Nanobody variants against lipoate protein ligase

The target is lipoate protein ligase from Aquificaceae.

Target sequence: MIEVRTGAENMTIDWENLLALEEGRREPTKRIYMWSEPTISIGYSQKPREFALPVIRRPTGGGALVHGWDISFSLVDYKEVWGRSFTDIYRNFSERLVDTFRKMGINVELHKQRGNQTHHYFCFFYPNFGELTVGGKKFVACAMRTLKTAFLVHGSVFLNFDYFMLSQITQVPQEELKGRIVCAEEMGLGKEEILQVLCESL

Starting nanobody, numbered sequentially along its chain: QVQLVESGGGLVQPGGSLRLSCVDSRSDLSLYITNWYRQAPGKERELVAALFDDTSKIYADSVKGRFTISRDNAKNTVYLQMRDLKPEDTAVYYCNLVSDESGEVSPWGQGTQVTVSS

All structures and binding effects described here come from computational prediction, not laboratory measurement.

1. Does Val105Asn leave the binder's predicted affinity intact? Result: No, it drops. In the starting baseline, Val105 in CDR3 rests against the target's helical Glu22 and Glu23. The variant cannot be placed reliably. Polar asparagine is probably a poor substitute for a nonpolar group lying along the glutamates' carbon stems.

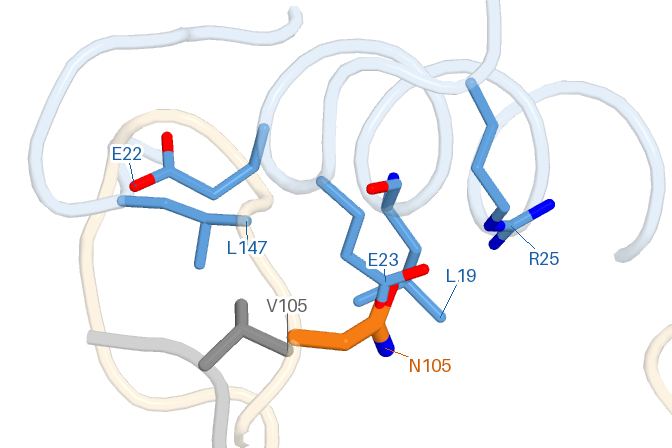
Val105Asn, overlaid on the baseline pose near target Leu19, Glu22 and Glu23, with the old side chain gray, the new orange and target residues blue. Dashes in these pictures mark polar contacts in a single prediction; only those that persist from model to model count as bonds in the text.

2. Is the Asn96Arg, Gly103Val variant predicted to be affinity-enhancing, affinity-reducing or neutral? Result: Affinity-reducing. In the baseline's CDR3, Asn96 hydrogen-bonds to target Glu23, and Gly103 forms a backbone-to-backbone hydrogen bond with target Lys148. No dependable binding mode emerges for the variant. Arginine may be too long, or valine may restrict the loop's backbone.

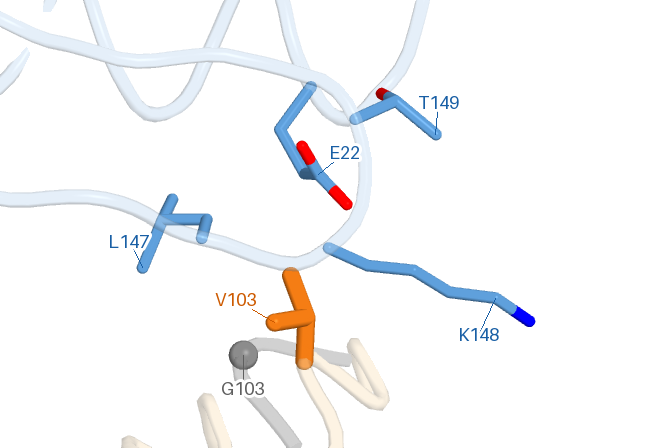
Gly103Val beside target Glu22, Leu147 and Lys148.

3. Would dropping the Asn35Asp, Ser102Asp variant mean missing a better binder? Result: No, predicted binding declines. Asn35 in CDR1 hydrogen-bonds to target Trp15, while Ser102 in CDR3 only grazes target Leu147 and Lys148. The variant's placement is uncertain. Added negative charge may be unwelcome near the target's acidic helix.

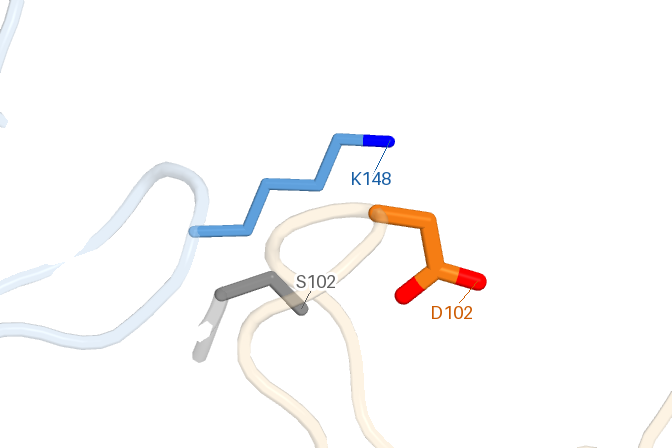
Ser102Asp near target Lys148, overlaid on the baseline pose.

4. What is the verdict on Phe52Ser, Thr55Asp and Ser56Asn together: tighter, looser or the same predicted binding? Result: Looser. All three sit in CDR2. Phe52 lies against target Trp15, Tyr44 and Pro59. Thr55's backbone hydrogen-bonds to target Arg57, and Ser56 bonds to both Arg57 and the Tyr44 backbone. The variant finds no convincing pose. Losing the aromatic ring is a plausible cause, though it is not tested alone.

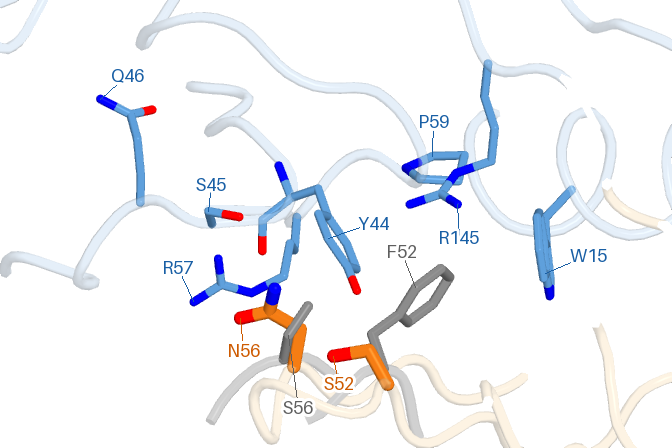
Phe52Ser and Ser56Asn on the baseline pose, with target Trp15, Tyr44, Arg57 and Pro59.

5. Where does the Asn35Arg, Glu104Gln variant land relative to the baseline in predicted affinity? Result: Below it. Arginine replaces the small hydrogen-bond partner of target Trp15, and neutral glutamine cannot reproduce the salt bridge from CDR3's Glu104 to target Lys148. With no reliable pose, crowding and lost charge pairing both remain possible explanations.

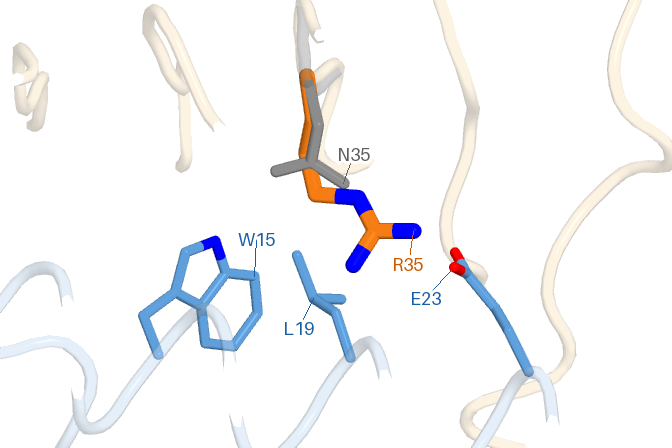
Asn35Arg on the baseline pose, near target Trp15, Leu19 and Glu23.

6. Do Phe52Leu, Ser102Leu and Glu104Leu together send predicted binding up, down or leave it flat? Result: Down. The variant has no trustworthy placement. Leucine is nonpolar but lacks the flat ring Phe52 sets against target Trp15, Tyr44 and Pro59, and it cannot pair with Lys148's charge as Glu104 does. The effect at the lightly engaged position 102 cannot be separated out.

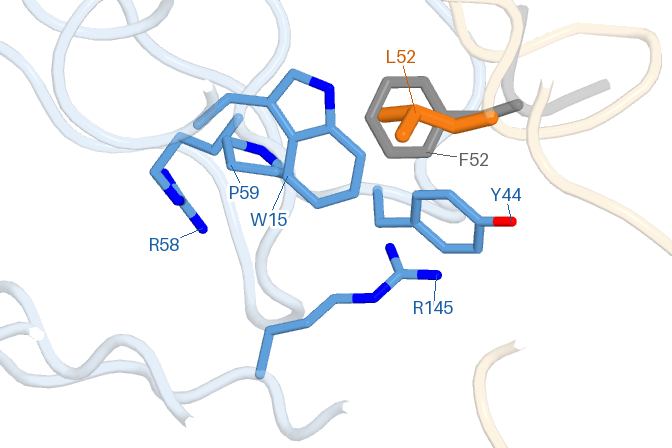
Phe52Leu among target Trp15, Tyr44 and Pro59.

7. Does Ser102Tyr alone preserve predicted affinity? Result: No, it falls, and the pose becomes uncertain. Ser102 merely brushes target Leu147 and Lys148, so its contacts do not explain the loss. Small, neutral serine may suit the shape of CDR3.

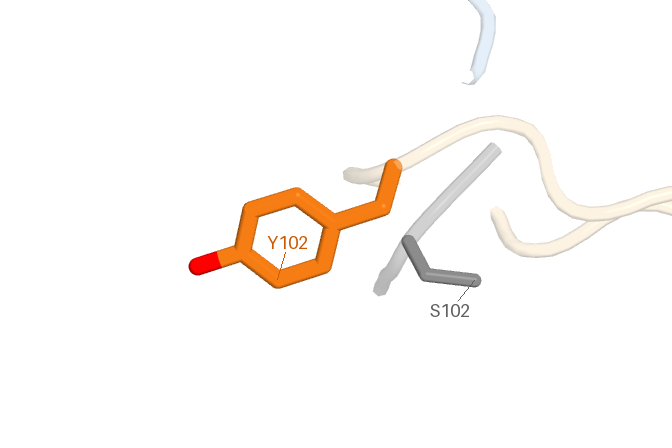
Ser102Tyr, with no target residue close enough to draw.

8. How would you classify the predicted effect of Asp54Gln with Val105Ile: enhancing, reducing or neutral? Result: Affinity-enhancing, and this variant becomes the baseline. Ile105 keeps valine's contacts with target Glu22 and Glu23 and also reaches Leu19. Position 54 in CDR2 has no lasting contact before or after, and framework Leu47 loses a backbone hydrogen bond to target Glu16. The extra nonpolar packing may explain the gain, but Gln54 could contribute.

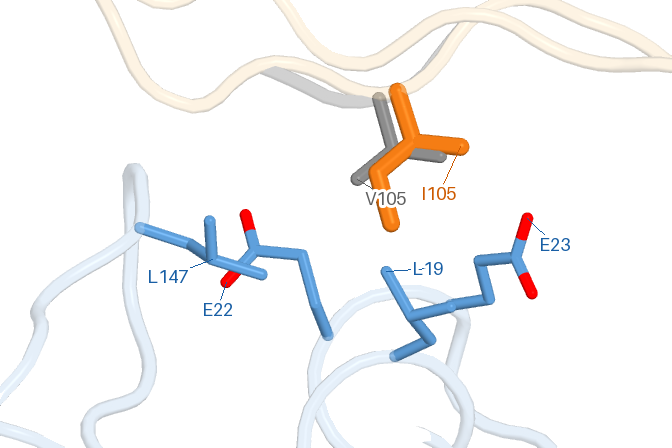
Val105Ile beside target Leu19, Glu22 and Glu23.

9. Would leaving out the Ile58Leu, Tyr59Lys variant mean overlooking a better binder? Result: Yes, it is predicted to bind better, and both CDR2 replacements are carried forward. Ile58 touches target Thr12 and Pro59, whereas Leu58 contacts Met11, Thr12, Trp15 and Ile56, suggesting a better fit to this largely nonpolar patch. Lys59 only skims target Ala8 and Thr12, without Tyr59's backbone hydrogen bond to Thr12. The binder's Thr55 loses its bond to target Arg57, and its Asp100 trades a salt bridge with target Arg145 for a hydrogen bond to Tyr44.

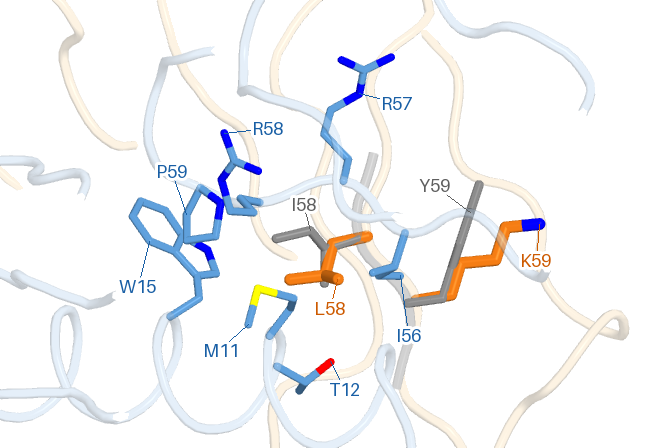
Ile58Leu and Tyr59Lys with target Met11, Thr12, Trp15, Ile56 and Pro59.

10. Is modelled binding tighter, looser or the same with Asp53Glu? Result: Looser. Asp53 in CDR2 hardly reaches target Tyr44, while the longer glutamate lies against target Ser45 and Arg57. The binder's Val98 gains contact with target Trp15, and Asp100 regains its bridge to Arg145. However, the binder's Ser56 loses its hold on target Tyr44 and Arg57, which may outweigh those gains.

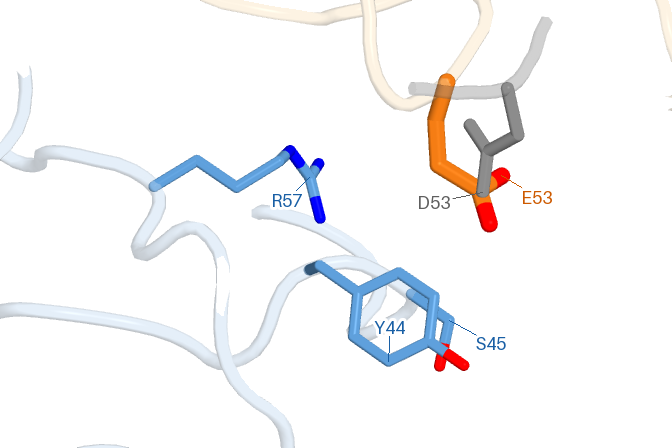
Asp53Glu near target Tyr44, Ser45 and Arg57.

11. Where does Lys57Thr put predicted affinity relative to the baseline? Result: Far above it, making this the new baseline. Both side chains at this CDR2 position only graze target Arg57, and framework Leu47 gains packing against target Thr12. These contacts hardly account for so large a gain. Removing a positive charge near the arginine, or steadying the binder's strand with threonine, might help.

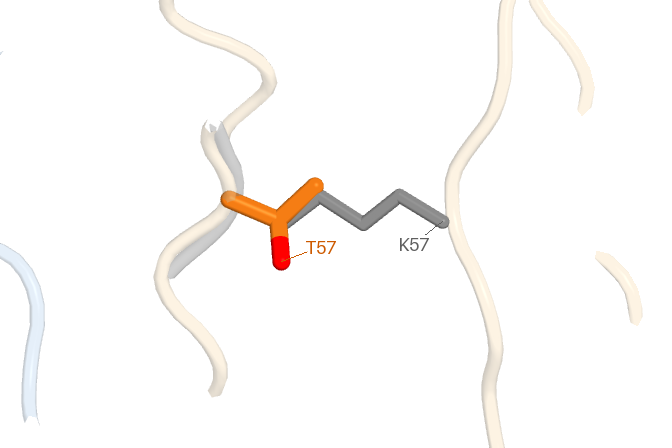
Lys57Thr, with no target residue near enough to show.

12. Up, down or flat: how do Asp53Glu, Thr55Asp and Asp100Leu together affect predicted binding? Result: Up, and all three join the baseline. Glu53 now packs against target Tyr44 and forms a salt bridge with Arg145. Positions 55 and 100 (CDR3) go from faint contact with target Arg57 and Arg145, respectively, to none that persists. Since Asp53Glu alone fares worse in variant 10, its value seems to depend on context. Removing Asp100 may free Arg145 for it, though Thr57 is also new since then.

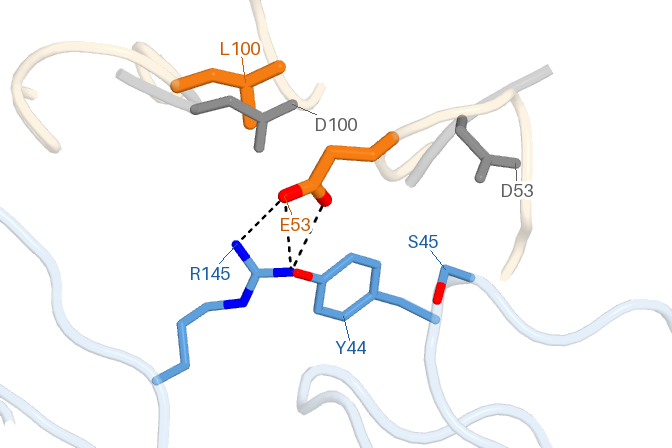
Asp53Glu and Asp100Leu with target Tyr44, Ser45 and Arg145.

13. Does predicted affinity survive Ala50Phe with Glu104Pro? Result: No, it drops sharply. CDR2's Ala50 scarcely meets target Trp15, whereas Phe50 presses on Thr12 and Trp15. Pro104 touches target Glu23, and the bridge to Lys148 is gone. The pose shifts: the binder's Leu47 and Phe52 leave target Trp15, and its Tyr37 leaves Leu19, despite new contacts with target Tyr44 and Arg58. The added ring may displace useful packing, and proline may distort CDR3.

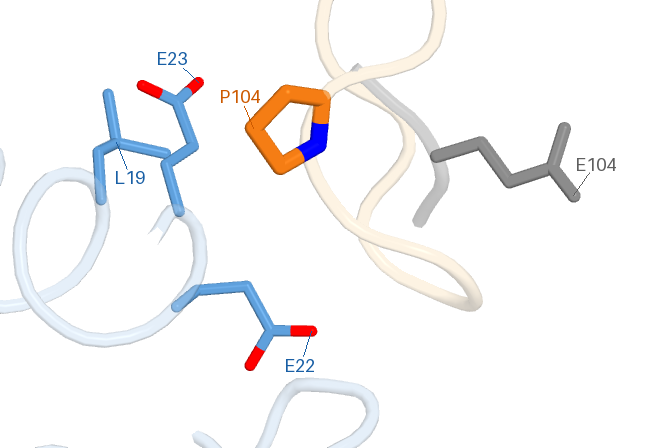
Glu104Pro near target Leu19, Glu22 and Glu23, with the old binder laid onto the new pose.

14. Is Ile33Val with Phe52His expected to enhance affinity, reduce it or be neutral? Result: It is strongly affinity-reducing. Ile33 in CDR1 and Phe52 both pack against target Trp15, and the variant yields no credible pose. Shorter valine and more polar histidine probably weaken the nonpolar cover over that tryptophan.

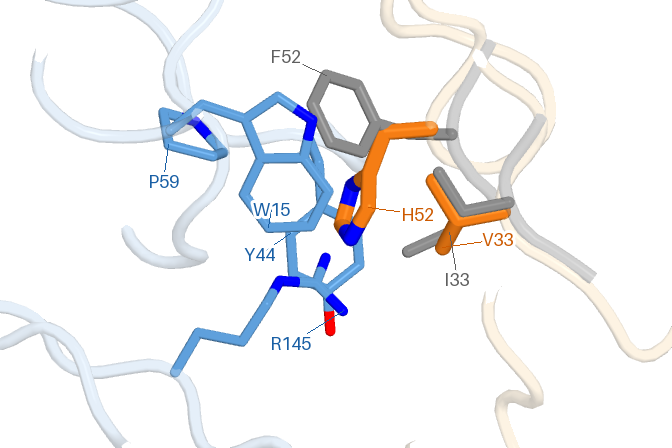
Phe52His and Ile33Val on the baseline pose, with target Trp15, Tyr44 and Pro59.

15. Would discarding the Phe52Leu, Leu58Ala, Gly103Asn variant cost us a better binder? Result: No, predicted binding declines steeply, and the variant cannot be placed with confidence. Two side chains that contact target Trp15 shrink, and the glycine bonded to target Lys148's backbone becomes less flexible. Any of these could matter.

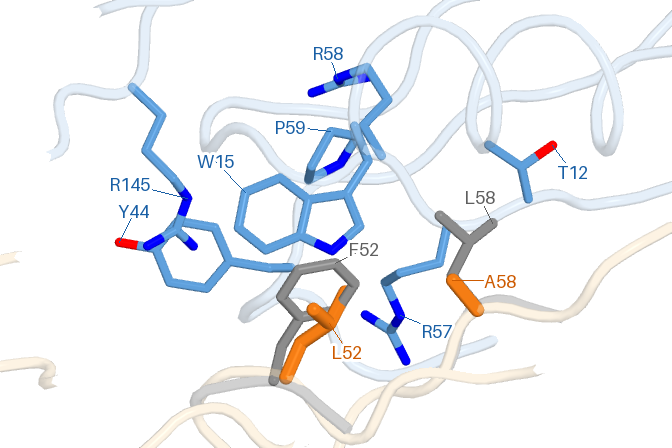
Phe52Leu and Leu58Ala on the baseline pose, near target Thr12, Trp15, Tyr44 and Pro59.

The best design is variant 12, which has a confidently modelled interface and is predicted to bind far better than the start. It carries Asp53Glu, Asp54Gln, Thr55Asp, Lys57Thr, Ile58Leu, Tyr59Lys, Asp100Leu and Val105Ile.

Final sequence: QVQLVESGGGLVQPGGSLRLSCVDSRSDLSLYITNWYRQAPGKERELVAALFEQDSTLKADSVKGRFTISRDNAKNTVYLQMRDLKPEDTAVYYCNLVSLESGEISPWGQGTQVTVSS

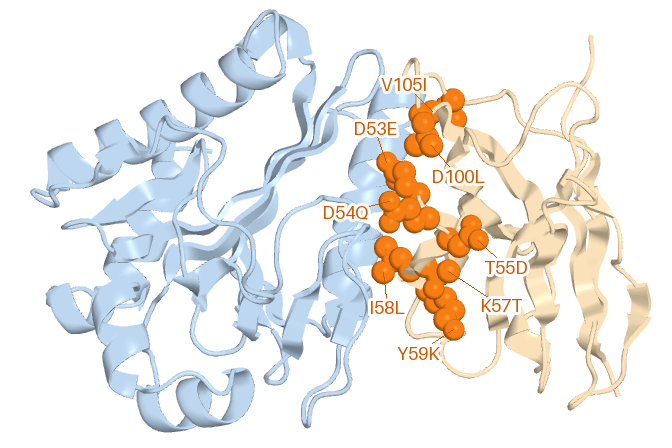
The final complex, with the target pale blue, the binder pale orange and side chains that differ from the start as orange spheres.

The predictions favor a binder that surrounds target Trp15 with nonpolar side chains: Ile33, Leu47, aromatic Phe52 and Leu58, with Asn35 supplying a hydrogen bond. Further along the target's helix, the binder's Tyr37 engages Glu16 and Leu19, and Ile105 covers Leu19, Glu22 and Glu23. Polar anchors complete the interface: Ser56 bonds to the backbone of target Tyr44, Gly103 and Glu104 hold target Lys148, and Glu53 pairs with target Arg145 in a design lacking Asp100. Threonine is strongly preferred to lysine at binder position 57.

The predictions disfavor asparagine at binder position 105 and tyrosine at 102. They also argue against replacing Phe52, Asn35, Gly103 or Glu104, or adding bulk at position 50, although that evidence comes only from combined replacements.